Biochemist: The target is a DUF4406 domain-containing protein, with this sequence: MKKLFISQQMRGRTNDEILTERRQAVQDVQRMIGEEVEPLNTFFTDYDGKPLEFLGKSIMMMAQADVVYFCKGWEDARGCRVERSAAENYDVKMVVSA

The starting nanobody, numbered sequentially along its chain, is: QVQLVESGGGLVQAGGSLRLSCAASGYTSSIGIMGWFRQAPGKEREGVAAMDLVRGLTLYADSVKGRFTISRDKGKNTVYLQMDSLKPEDTATYYCAAVIGDGPWSQANQWGQGTQVTVSS

The two are predicted to dock like this:
Amino acid sequence: MKKLFISQQMRGRTNDEILTERRQAVQDVQRMIGEEVEPLNTFFTDYDGKPLEFLGKSIMMMAQADVVYFCKGWEDARGCRVERSAAENYDVKMVVSA
Amino acid sequence: QVQLVESGGGLVQAGGSLRLSCAASGYTSSIGIMGWFRQAPGKEREGVAAMDLVRGLTLYADSVKGRFTISRDKGKNTVYLQMDSLKPEDTATYYCAAVIGDGPWSQANQWGQGTQVTVSS
Repeated sequence: MKKLFISQQMRGRTNDEILTERRQAVQDVQRMIGEEVEPLNTFFTDYDGKPLEFLGKSIMMMAQADVVYFCKGWEDARGCRVERSAAENYDVKMVVSA
Repeated sequence: QVQLVESGGGLVQAGGSLRLSCAASGYTSSIGIMGWFRQAPGKEREGVAAMDLVRGLTLYADSVKGRFTISRDKGKNTVYLQMDSLKPEDTATYYCAAVIGDGPWSQANQWGQGTQVTVSS
């Protein structure tokens, strides 16, 4: 089973909105690559550390991924922009939203 | 009942460019994903680029990322593959393919006849 890293904007969104987006991302990626994927757990409801520490944890999780997906609106989120740069510069396989 | 017709293949020198076209006809509203596979002699067919026409997602093979671009002509049911910085290892028969319905790209069920791309050194 392939591991999927999902980059999504968190600010201003409910947990339900985030989880629904994650479920859709899993289905979209599976459809495109033709393999089942397991999303890496990057959604932490009880995380209260500094934003930069959270980002560091997310990048460590991305290092385990077989494929990354950037959700619609990623361009507006500072953390997603950093994650996108890491994925691009380290040649991680991406499913790209147009 | 979808027909796919490729065009644009040919012979090109390494470093050159080609643009492949795939025109779809028939029940084109049923097409979920369109894209390209290629097969070199003695090798297994491999996916090159795919576009989910409903959600706008794209996927490229690692070997062509950054050199090939898949695009669509809005309203004409035509998908293009712009192939830049071509290498001899890109030499293959290129097939347009489509997924009818909501199945995955790996289960493409409509195929064109193929167009030959030959890249000389």

Structural biologist: All structures and effects here come from comparing computed models, not from measurements.

Biochemist: The first trial combines I33R in the binder's CDR1 with G56Q and L59M in CDR2. What happens?

Structural biologist: They are expected to hurt. Neither design docks convincingly, so contacts cannot explain why. The starting design remains the running best.

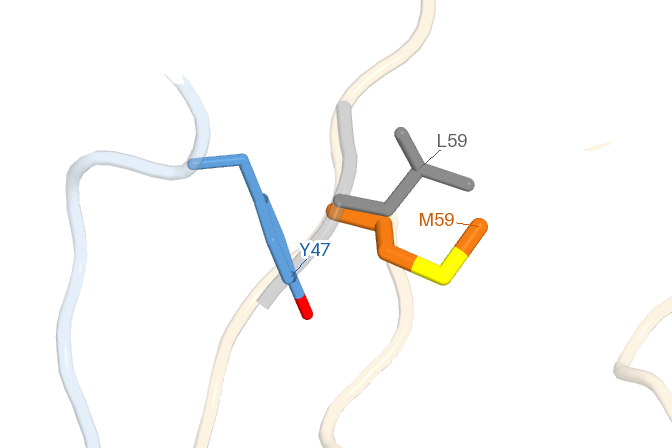
Binder L59M near target Y47, with the old side chain overlaid in gray, the new one orange and the target blue. These views use one predicted model apiece and draw its polar contacts as dashes; the description keeps to bonds found in a majority of the models.

Biochemist: What about D102S and S106T in CDR3?

Structural biologist: A predicted gain, and both carry forward. A credible pose emerges, with the backbone of S102 hydrogen-bonding to target R31 and T106 resting against target G34. Removing a charge or adding a methyl group could be responsible.

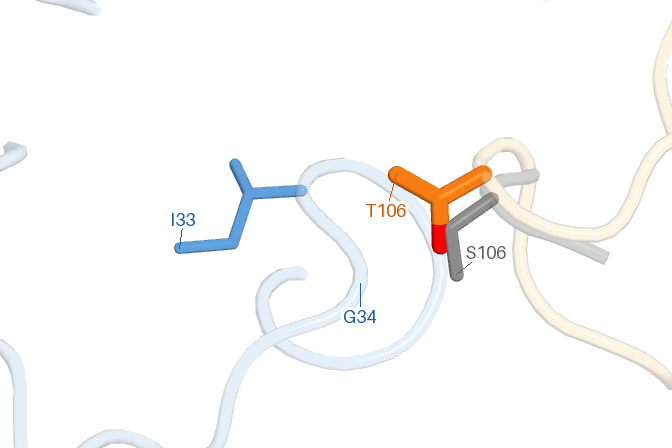
Binder S106T beside target I33 and G34.

Biochemist: And I33F on that design?

Structural biologist: It is expected to hurt badly. Binder I33 lies against target R31, and with phenylalanine the pose becomes uncertain. Perhaps the ring cannot fit in this setting.

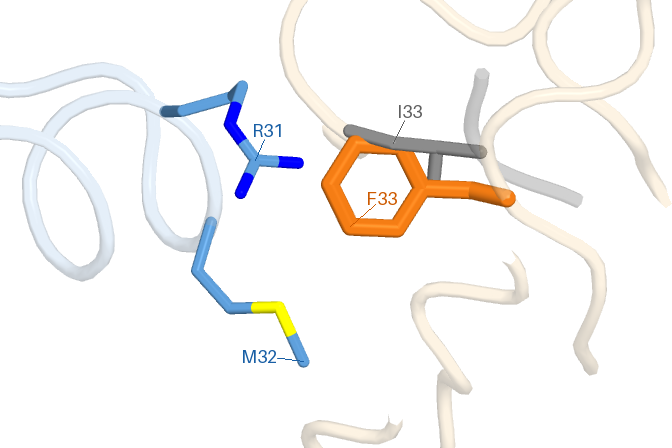
Binder I33F with target R31 and M32.

Biochemist: How do L57M, L59K and S102Y fare?

Structural biologist: A large predicted loss, with no reliable pose. Both leucines touch target M32, while L57 also reaches target Y69 and V95, and L59 target I33. A charged lysine may suit that greasy surface poorly, though any of the three could be at fault.

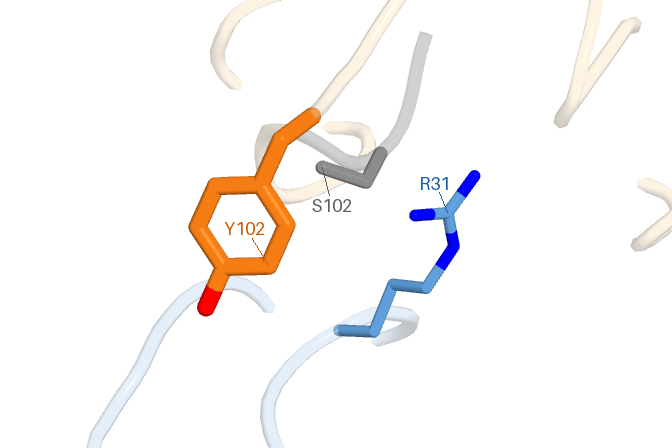
Binder S102Y, overlaid on the earlier pose, near target R31.

Biochemist: What does A50P in CDR2 do?

Structural biologist: It is expected to help, and joins the running best. Alanine only grazes target M32, whereas proline's nonpolar ring settles against it. Binder L59 loses M32, but T58 gains target A98 and the Y60 backbone bonds to target K93. Better packing plausibly outweighs binder D52 approaching the like-charged target D28.

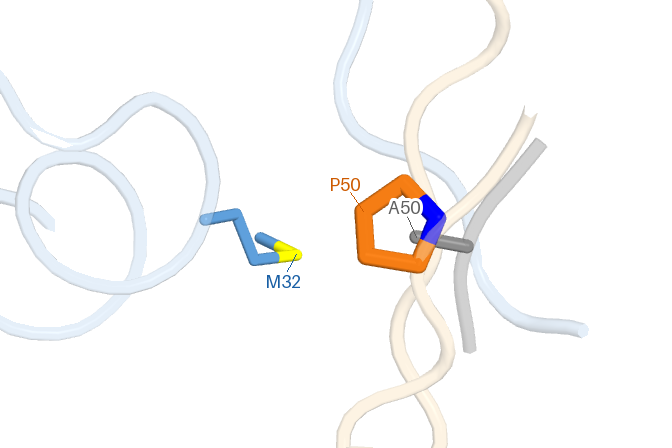
Binder A50P beside target M32.

Biochemist: Next, S30G, I33F and L57I?

Structural biologist: A large predicted gain, so all three stay. F33 adds target M32 to its R31 contact. I57 trades target Y69 for M32, keeping D28 and V95, and binder position 30 makes no lasting contact either way. Binder L59 regains M32 and adds target V67, although it loses target I33 and two hydrogen bonds elsewhere disappear.

Tighter nonpolar packing around M32 may explain the gain, but no substitution can claim it alone. Since I33F is unfavorable by itself earlier, its effect seems to depend on P50 or the accompanying changes.

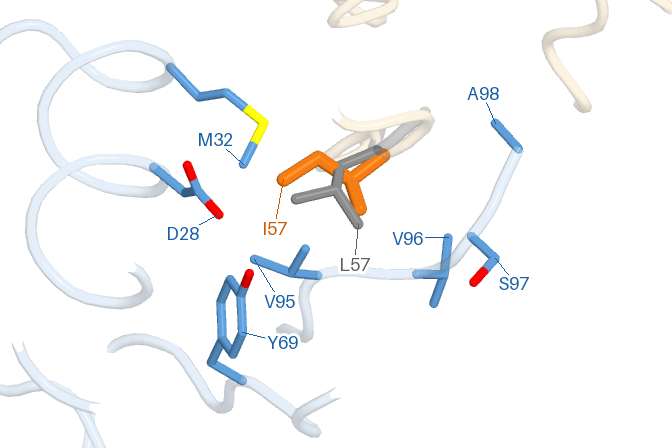
Binder L57I with target D28, M32, Y69 and V95.

Biochemist: What follows from R55S, I57L and T106S?

Structural biologist: They are expected to hurt considerably. Binder R55 lies along target Q24 and D28, forming a salt bridge with D28 that serine cannot make. L57 swaps target M32 for Y69, S106 scarcely reaches target G34, and binder W105 also loses M32. Several contacts thin out together.

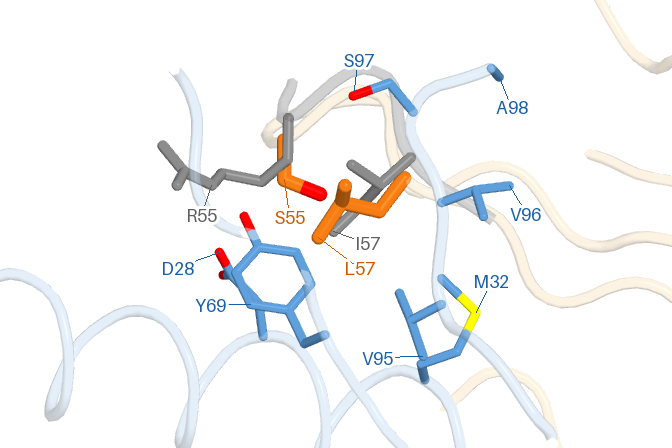
Binder I57L and R55S with target D28, M32, Y69 and V95.

Biochemist: And R55G with G56S?

Structural biologist: The predicted loss is large, and the pose is no longer dependable. Glycine has no side chain to pair with target D28, a likely cost. Binder G56 bonds backbone to backbone with target A98, but serine's effect there cannot be separated out.

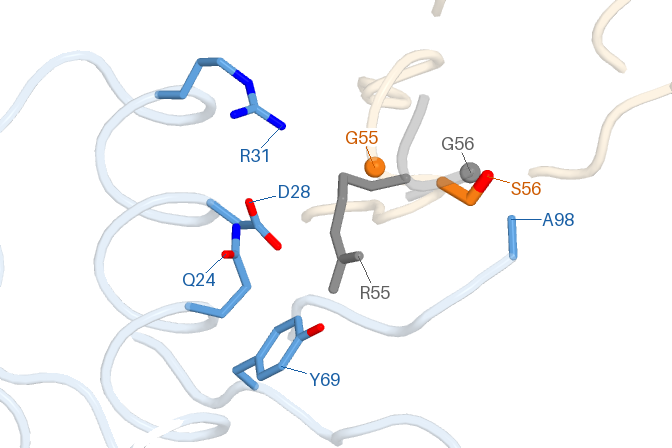
Binder G56S and R55G near target Q24, D28 and A98.

Biochemist: Suppose we take M51E, R55I and G103E?

Structural biologist: That is expected to hurt severely, leaving no clear docking. Binder M51 contacts target A98, and G103 brushes target R31. Removing the arginine while adding two acids may be unfavorable near target D28.

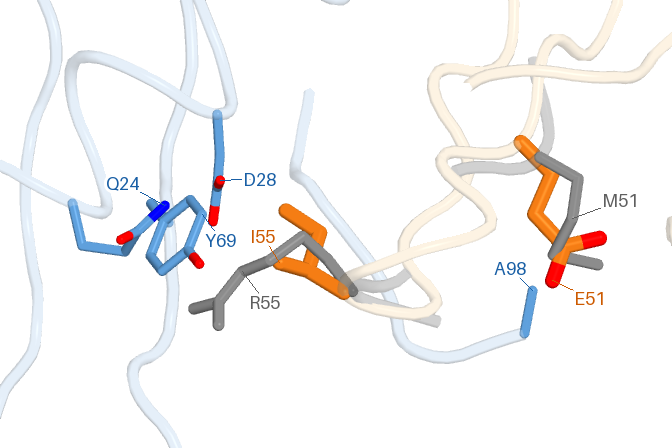
Binder R55I and M51E, overlaid on the earlier pose, near target Q24, D28 and A98.

Biochemist: What about R55N alone?

Structural biologist: A predicted loss. Asparagine hydrogen-bonds to target D28, but gives up the salt bridge and the packing along Q24 and D28. New contacts from binder I57 and Y60 do not compensate, suggesting that arginine's charge and reach both matter.

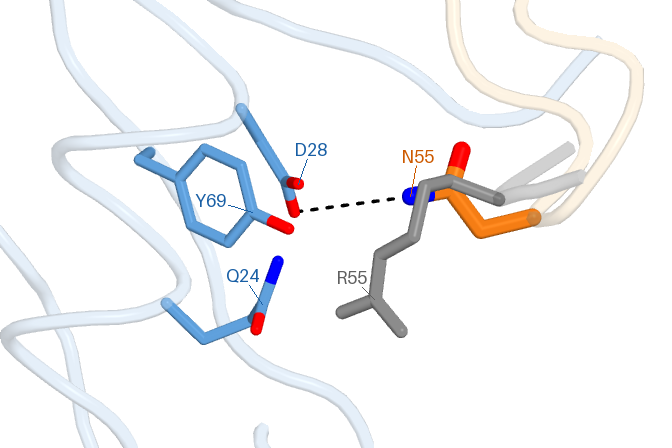
Binder R55N with target Q24, D28 and Y69.

Biochemist: And G56A?

Structural biologist: No appreciable change is predicted, so the running best keeps glycine. The bond to target A98 survives, which makes sense because it uses only backbone atoms. There appears to be room for a methyl group.

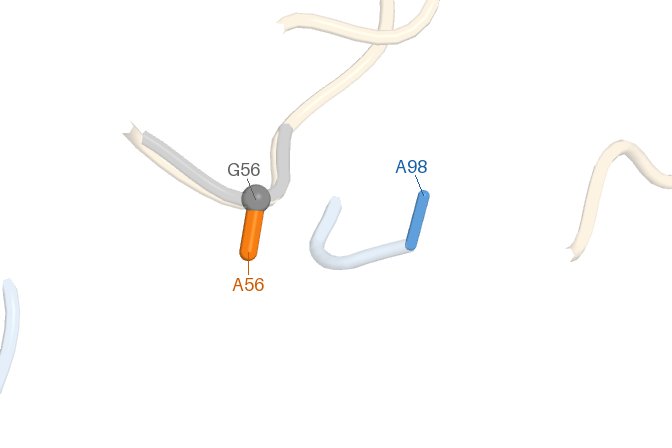
Binder G56A beside target A98.

Biochemist: How does G56S do with S102W?

Structural biologist: A large predicted loss. S56 still bonds to target A98, but W102 leans on target R31 in place of the backbone hydrogen bond. Binder L59 also loses target V67, and K65 its bond to target D91. Tryptophan's bulk may shift the binder, though serine could contribute.

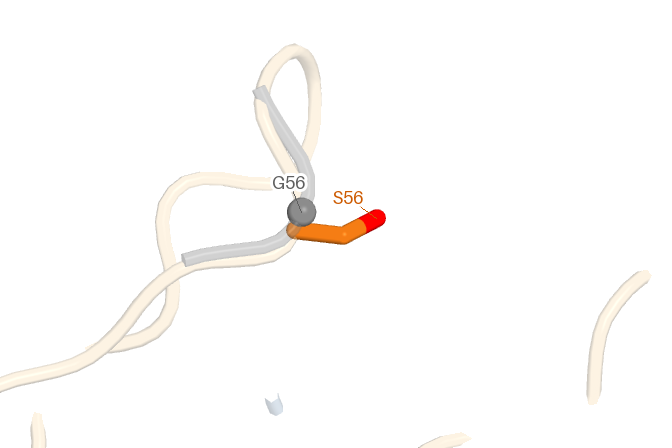
Close-up of binder G56S.

Biochemist: What of G56P and L59S?

Structural biologist: They are expected to hurt greatly, and no trustworthy pose remains. Binder L59 covers target M32, V67, K93, M94 and V95, a largely nonpolar patch that serine would fill poorly. Proline may also distort the backbone that meets target A98.

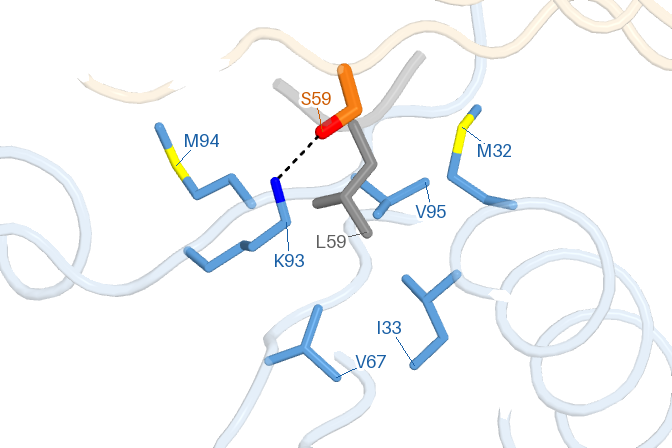
Binder L59S with target M32, V67, K93, M94 and V95.

Biochemist: And P50R?

Structural biologist: This brings a large predicted loss, with no settled pose. Proline sits against target M32, where a long, charged arginine is probably both too big and too polar.

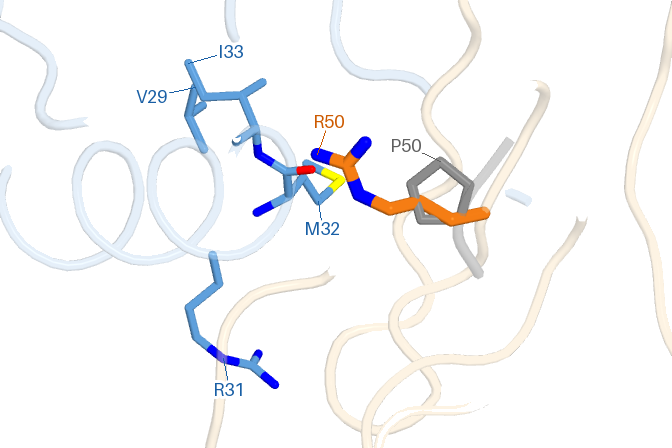
Binder P50R, overlaid on the earlier pose, near target R31, M32 and I33.

Biochemist: What does S102P do?

Structural biologist: It is expected to be about neutral, and serine stays. The backbone bond to target R31 persists, presumably through the carbonyl, since proline lacks an amide hydrogen. Serine's hydroxyl therefore looks dispensable.

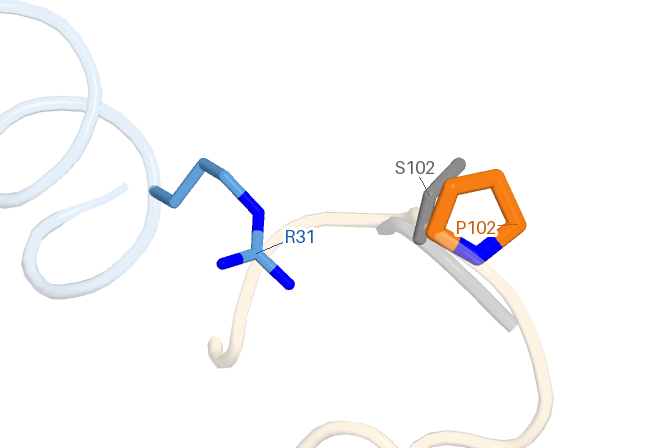
Binder S102P beside target R31.

Biochemist: How about G32R, G56F and P104G?

Structural biologist: A large predicted loss, without a convincing pose. Binder G32 has no stable contact to lose, but phenylalanine may crowd target A98, and glycine removes the proline ring that rests on target R31, perhaps loosening CDR3.

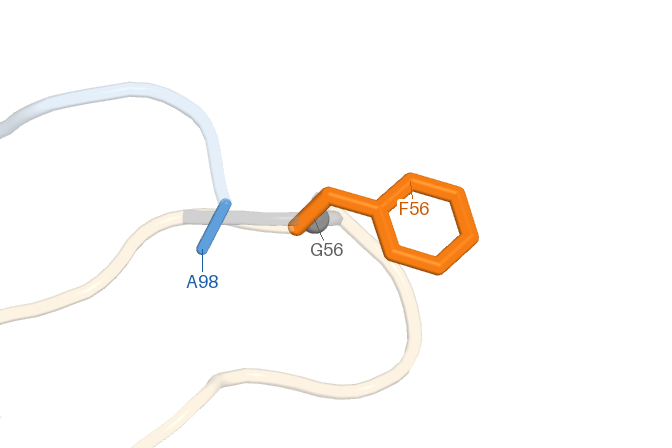
Binder G56F, overlaid on the earlier pose, near target A98.

Biochemist: And F33Y with P104F?

Structural biologist: The pair is expected to hurt markedly, and the docking becomes unreliable. Both original residues contact target R31, and F33 also meets target M32. An added hydroxyl beside methionine, or a larger ring at 104, may not fit.

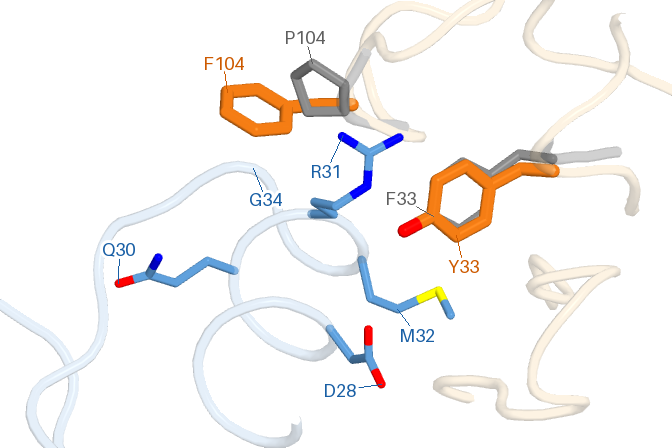
Binder P104F and F33Y near target R31 and M32.

Biochemist: What happens with F33V and D52G?

Structural biologist: A large predicted loss. Valine keeps target R31 but no longer reaches M32. Glycine removes binder D52's likely repulsion with target D28, but also its salt bridge to R31, and binder R55 packs less against D28. New backbone bonds from binder G101 and G103 to R31 apparently cannot make up for this.

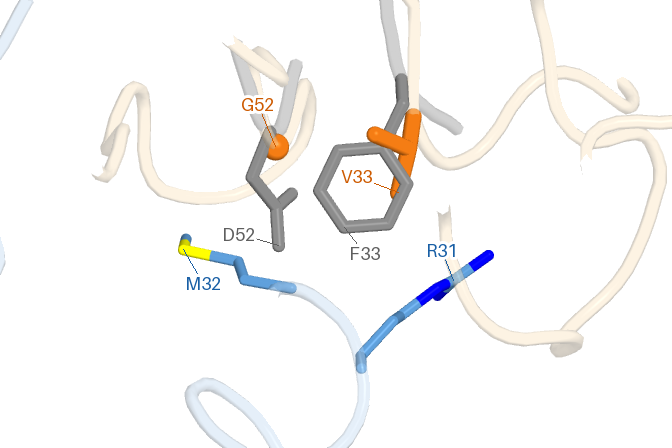
Binder F33V and D52G with target R31 and M32.

Biochemist: Which design comes out best overall?

Structural biologist: The one carrying S30G, I33F, A50P, L57I, D102S and S106T, a large predicted gain over the start with a confidently modelled interface: QVQLVESGGGLVQAGGSLRLSCAASGYTSGIGFMGWFRQAPGKEREGVAPMDLVRGITLYADSVKGRFTISRDKGKNTVYLQMDSLKPEDTATYYCAAVIGSGPWTQANQWGQGTQVTVSS

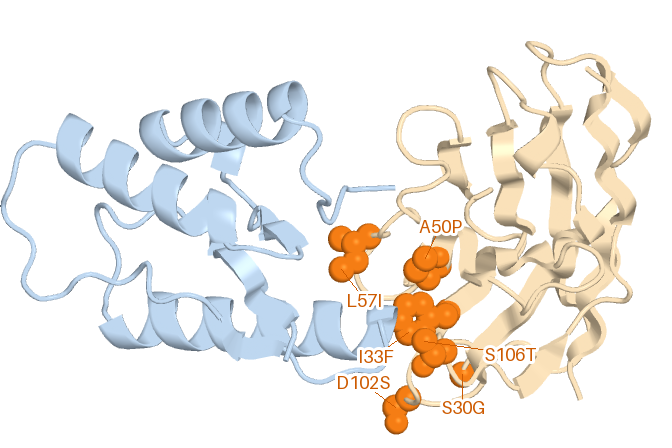
The final complex, with the target pale blue, the binder pale orange and side chains that differ from the start as orange spheres.

Biochemist: So what does this target want from a binder?

Structural biologist: The predictions favor nonpolar packing around target M32 and the neighboring V67 and V95, supplied by binder F33, P50, I57, L59 and W105, with the caveat that F33 depends on its surroundings. They favor a long, positive side chain at binder 55 for target D28. Target R31 pairs with binder D52, rests against P104 and bonds to the CDR3 backbone, while binder T106 covers target G34. Binder G56 and T58 make backbone bonds to target A98 and V96, and framework D62 pairs with target K93.

Compact residues look suitable at binder 56, glycine or alanine, and at 102, serine or proline. The predictions argue against arginine at 50 and against giving up R55. Less certainly, because those substitutions come in groups, they discourage polar residues at 59 and bulky rings at 56, 102 and 104.